Our target is an HPr domain-containing protein from Enterocloster.

Here is its sequence: MIKSAFSASDNQTLYRNQMKLLIQTGCKYSCRVTVDLAGRRFNAKSMMHIGDIKAGDRFELLFDGEDEIRALEEYSRVLETD

And here is the starting antibody Fv, numbered sequentially along each chain: VH: QVQLQESGPGLVKPSETLSLTCTVSGFSVSDSLWHWVRQAPGKGLEWLGVIYLGDITFYNTPFTSRLTISVDTSKNQFSLKLSSVTAADTAVYYCARYDSSGLDHWGQGTLVTVSS VL: EIVLTQSPDFQSVTPKEKVTITCRASQSVGSYLHWYQQKPDQSPKLLIKHASQSLSGIPSRFSGSGSGTDFTLTINSLEAEDAATYYCQQDKDNVLTFGQGTKLEIK

Every structure and every shift in binding that follows comes from computation, not measurement.

We begin with heavy Y52W/T57P and light Y32L, a design predicted to impair binding relative to the start. In CDR-H2, heavy Tyr52 lies against the target's Ile23, Met47 and Gly51; tryptophan reaches Met19 and Ile50 but leaves Gly51. Heavy position 57 only grazes the target either way. In CDR-L1, leucine cannot make the hydrogen bond from light Tyr32 to the backbone of target Arg41. Any of these mutations could be responsible, and the start remains the running best.

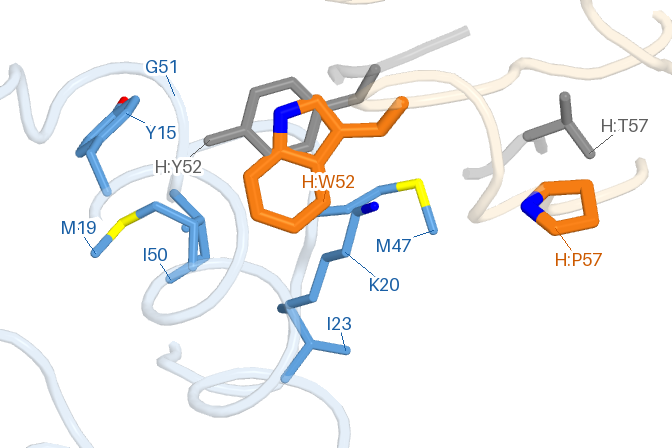
Heavy Y52W/T57P near target Ile23, Met47 and Gly51, with old side chains gray, new ones orange and target residues blue. Each close-up shows one of several predicted models, with close polar atoms joined by dashes; some don't hold up in repeat predictions, and the text doesn't count them.

With heavy Y52H/D55T/S100Y, the antibody is far less likely to bind, by the model. The mutations replace heavy Tyr52 and remove the charge that pairs heavy Asp55 with target Lys20. No reliable structure emerges, so we cannot say what the new side chains do.

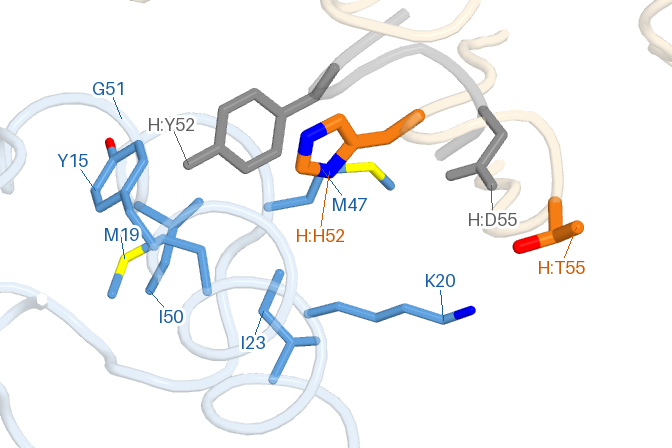
Heavy Y52H/D55T beside target Lys20, Ile23 and Met47.

Next come heavy I56F/Y98K and light Y32E, together predicted to stabilize the complex. Heavy Phe56 keeps isoleucine's contacts with target Lys20 and Met47 and extends along the helix to Ile23 and Gln24. In CDR-H3, where tyrosine hardly reached the target, heavy Lys98 forms a salt bridge with its Asp52 and a hydrogen bond to its Met48 backbone. Light Glu32 trades the bond to target Arg41 for a salt bridge with Arg40. Broader packing and matched charges plausibly help, though we cannot divide the credit. This becomes the running best.

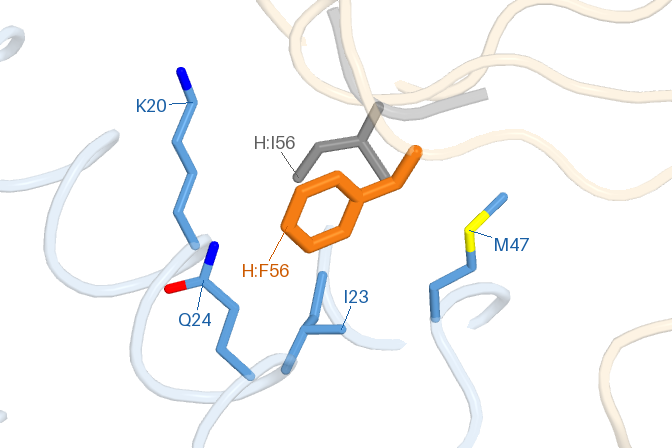
Heavy I56F with target Lys20, Ile23, Gln24 and Met47.

On that background, heavy V50F is predicted to improve binding. This CDR-H2 valine meets only target Met47, while phenylalanine also reaches Met48. Flexible methionines settle well against aromatic rings, which probably explains the gain. Nearby, heavy Phe58 now meets target Met47, and heavy Tyr52 bonds to the backbone of target Gly51. We carry the mutation forward.

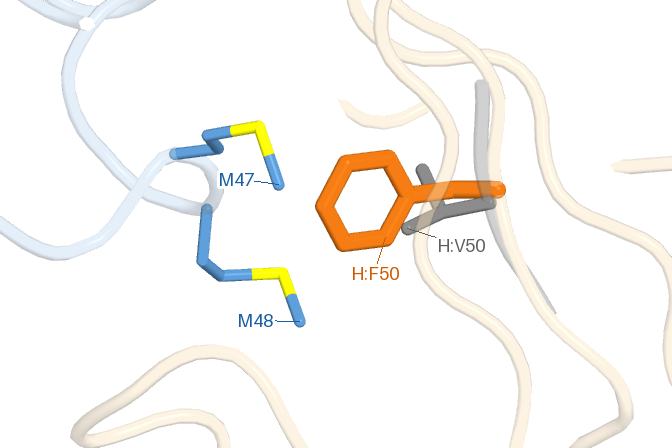
Heavy V50F beside target Met47 and Met48.

Heavy Y52L/L53Q/T57I is predicted to destabilize the complex severely. In the running best, heavy Tyr52 rests against target Ile23, Ile50 and Gly51, and heavy Leu53 against target Arg16, Met19 and Lys20. The model cannot place this design with confidence, but losing a ring and making its neighbor polar may undo that packing.

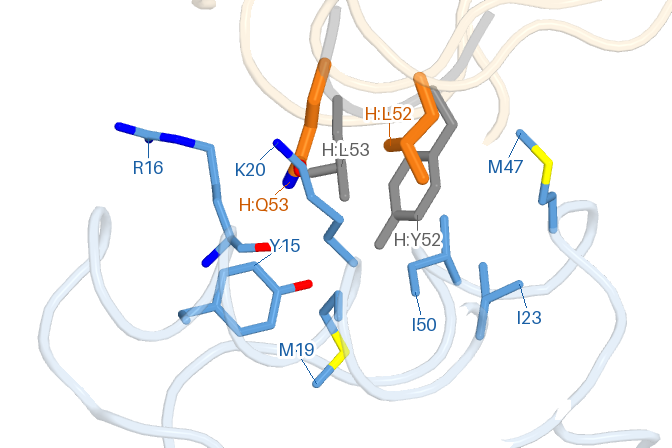
Heavy Y52L/L53Q near target Arg16, Met19, Lys20 and Ile23.

Now take heavy L33E/K98N with light D93Q: by the model, much less likely to bind. Heavy Leu33, in CDR-H1, touches target Met48, heavy Lys98 pairs with target Asp52, and light Asp93 is peripheral. Without a dependable structure, we can only suspect the cost of putting an acid beside methionine and giving up a salt bridge.

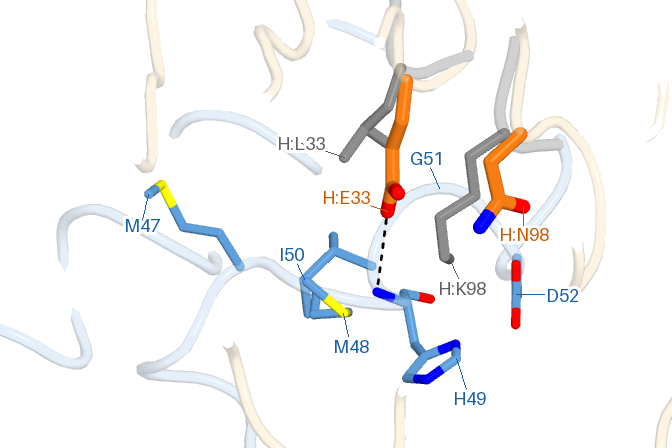
Heavy L33E/K98N with target Met48 and Asp52.

Combining heavy S30G/F50M with light N94G is predicted to impair binding greatly. Gone are the serine against target Arg16, the ring against the methionines, and the CDR-L3 asparagine that hydrogen-bonds to target Ser46 and the backbone of Met47 and Met48. The new arrangement is uncertain, and this design cannot separate those losses.

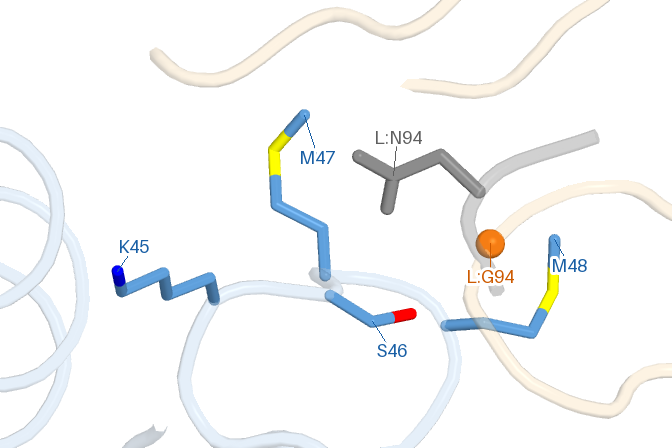
Light N94G beside target Ser46, Met47 and Met48.

Heavy F56L, on its own, is predicted to destabilize the complex. Leucine keeps target Met47 but loses Lys20, Ile23 and Gln24. The broad phenylalanine ring seems better able to span the gap between the target's loop and helix, so it stays.

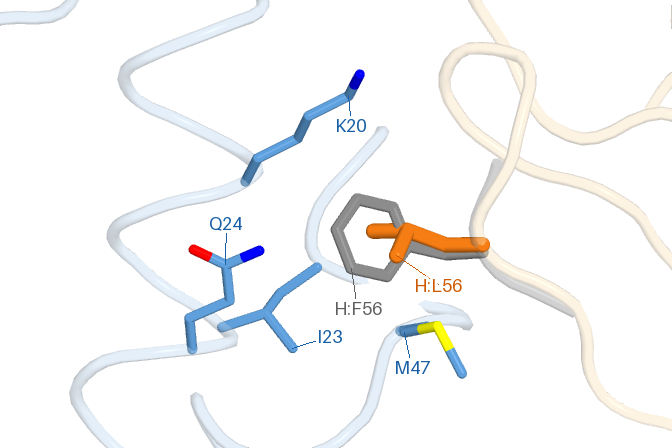
Heavy F56L with target Lys20, Ile23, Gln24 and Met47.

What about heavy Y52K? The model makes it far less likely to bind and finds no convincing placement. A flexible, charged lysine is presumably a poor substitute for a flat ring against target Ile23, Ile50 and Gly51.

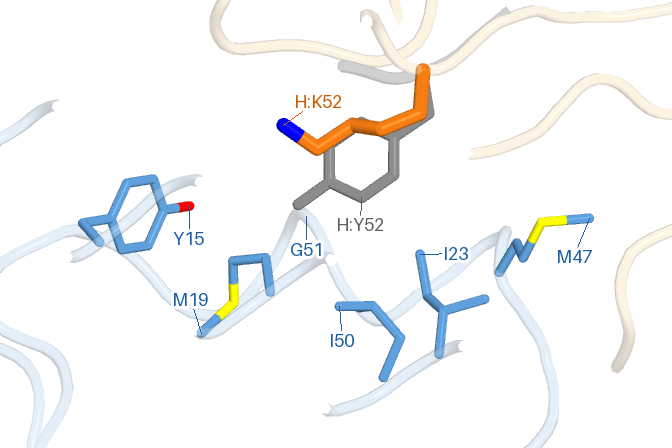
Heavy Y52K, laid onto the earlier design's pose, near target Ile23, Ile50 and Gly51.

Heavy D99V leaves predicted binding essentially unchanged. This CDR-H3 aspartate forms a salt bridge with target Lys54; valine loses it, but hydrogen-bonds to the same residue through the backbone. That salt bridge appears dispensable, although the running best keeps its aspartate.

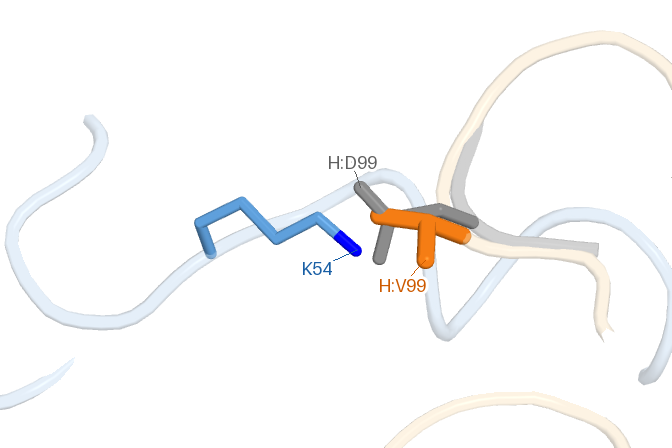
Heavy D99V beside target Lys54.

In CDR-H1, heavy D31E is predicted to impair binding sharply. Aspartate makes a hydrogen bond to target Gln12 and a salt bridge with Arg16, while glutamate scarcely engages either. The charge is the same and the chain just one carbon longer, so this spot on the helix seems to demand exact geometry.

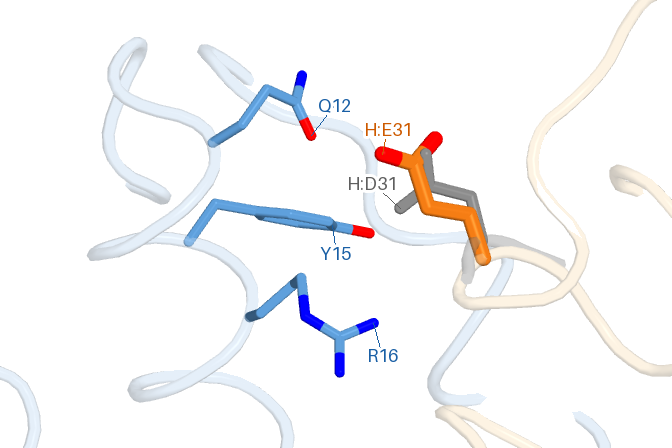
Heavy D31E with target Gln12, Tyr15 and Arg16.

For heavy Y52W/S100F with light L96Y, the prediction is a strongly destabilized complex. Heavy Tyr52 is already closely engaged, while heavy Ser100 and light Leu96 only skim the target. Every replacement is larger, so crowding is possible, but there is no trustworthy structure to check.

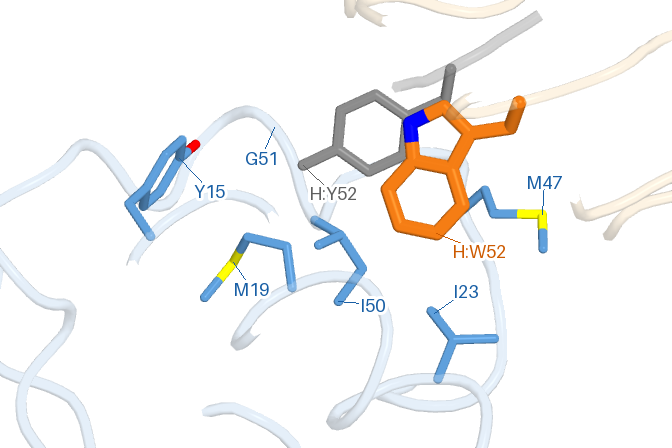
Heavy Y52W near target Ile23, Ile50 and Gly51.

Heavy Y52A makes the antibody much less likely to bind, by the model, and leaves its placement unresolved. A methyl group can neither cover target Ile23 and Ile50 as tyrosine does nor donate a hydrogen bond. Alongside the lysine result, this suggests that losing tyrosine is costly even when no charge is introduced.

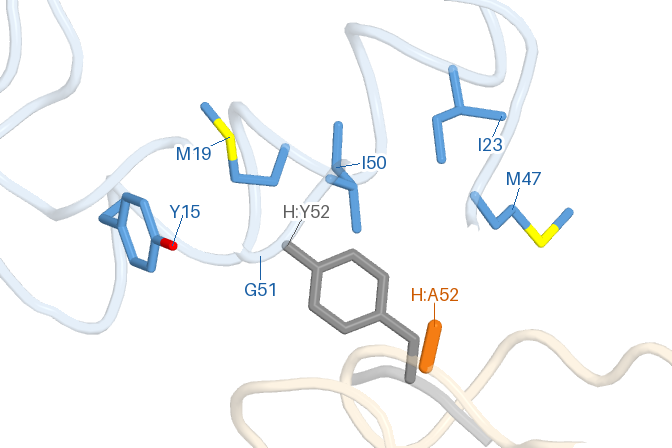
Heavy Y52A with target Ile23, Ile50 and Gly51.

One position along, heavy L53W is predicted to destabilize the complex greatly. Leucine fits against target Met19 and the long side chains of Arg16 and Lys20. Tryptophan may be too bulky for that helical surface, though the model gives no firm arrangement to confirm it.

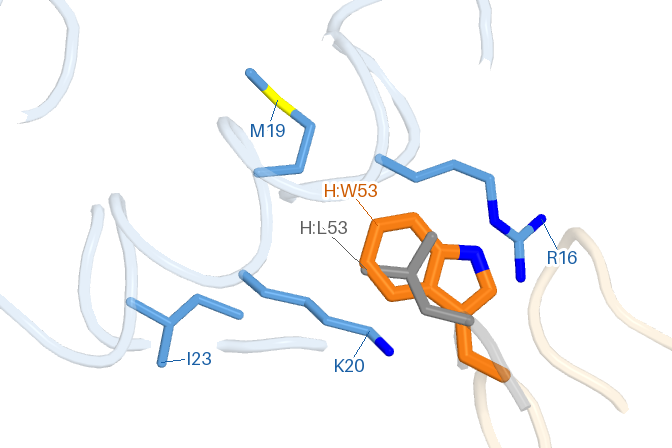
Heavy L53W beside target Arg16, Met19 and Lys20.

Then we have heavy D31P/L33I/S100A, predicted to impair binding severely. Proline abandons the polar contacts with target Gln12 and Arg16. Isoleucine still meets target Met48, and alanine, like serine, makes little contact. Given the glutamate result, losing heavy Asp31 is the likeliest cause, although it is not isolated here.

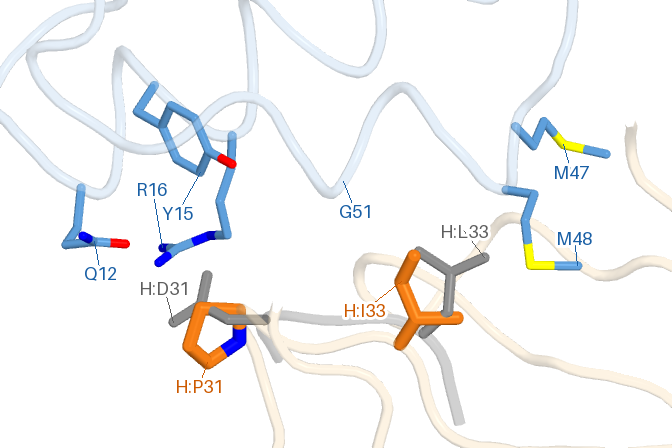
Heavy D31P/L33I near target Gln12, Arg16 and Met48.

Light N94G alone yields a design far less likely to bind, by the model. Glycine loses asparagine's hydrogen bonds to the target loop from Ser46 to Met48. The effect spreads: heavy Tyr52 and heavy Lys98 lose their bonds to the target backbone, and light Glu32 slips off target His49. The asparagine may therefore hold this loop in position for both chains.

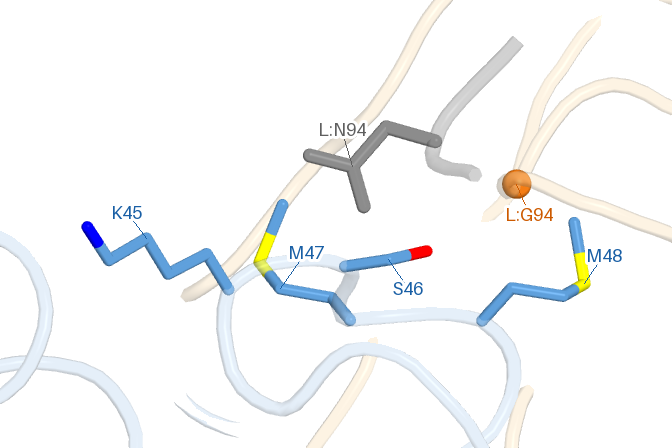
Light N94G with target Lys45, Ser46, Met47 and Met48.

In CDR-H3, heavy S100R is predicted to improve binding. Serine only brushes the target. Arginine lies along target Lys54, hydrogen-bonds to the backbone of Asp52 and forms a salt bridge with Asp57. Its length and positive charge apparently recruit an acid that serine could not reach. This is the new running best.

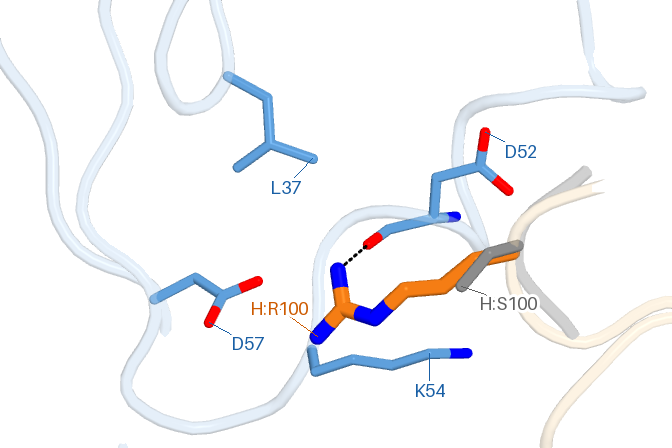
Heavy S100R beside target Asp52, Lys54 and Asp57.

From there, light N94Y is predicted to destabilize the complex. Tyrosine bonds to target Asn43 and leans against Lys45 and Ser46, but gives up the hydrogen bonds to Ser46 and the Met47 and Met48 backbone. Heavy His35 also loses touch with target Met48. The new contacts seem not to repay the old grip on the loop, so asparagine stays.

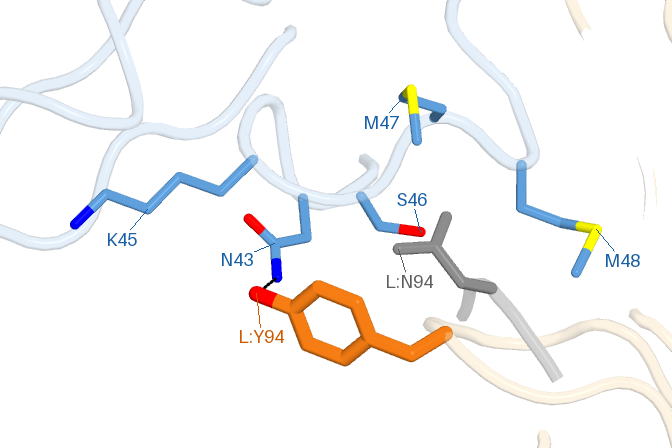
Light N94Y near target Asn43, Lys45, Ser46 and Met48.

The best design overall carries heavy V50F/I56F/Y98K/S100R and light Y32E. By the model, it is far more likely to bind than the start, and its interface is predicted with confidence.

Here is its sequence: VH: QVQLQESGPGLVKPSETLSLTCTVSGFSVSDSLWHWVRQAPGKGLEWLGFIYLGDFTFYNTPFTSRLTISVDTSKNQFSLKLSSVTAADTAVYYCARKDRSGLDHWGQGTLVTVSS VL: EIVLTQSPDFQSVTPKEKVTITCRASQSVGSELHWYQQKPDQSPKLLIKHASQSLSGIPSRFSGSGSGTDFTLTINSLEAEDAATYYCQQDKDNVLTFGQGTKLEIK

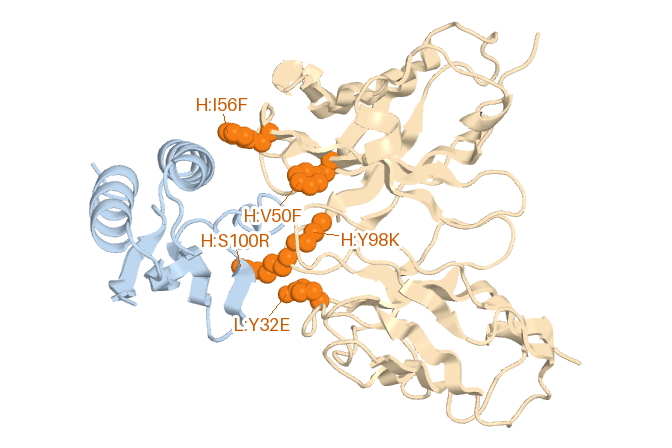
The whole final complex, target pale blue and binder pale orange, with side chains that differ from the start as orange spheres.

So what does this target want? The predictions favor aromatic rings over its Ile23, Met47, Met48 and Ile50 patch: phenylalanine at heavy 50 and 56, and tyrosine at heavy 52, with leucine at heavy 53 against the helix. They favor short, precisely placed polar side chains too: heavy Asp31 for target Gln12 and Arg16, and light Asn94 for the target's methionine loop.

Around that core, they favor complementary charges. Heavy Arg100 meets target Asp57, while heavy Lys98 and light Glu32, whose support comes only from combined mutations, meet target Asp52 and Arg40 respectively. The charge at heavy 99 looks optional. The predictions argue against replacing heavy Tyr52 or light Asn94, shrinking heavy Phe56, putting tryptophan at heavy 53, or lengthening heavy Asp31 by even one carbon.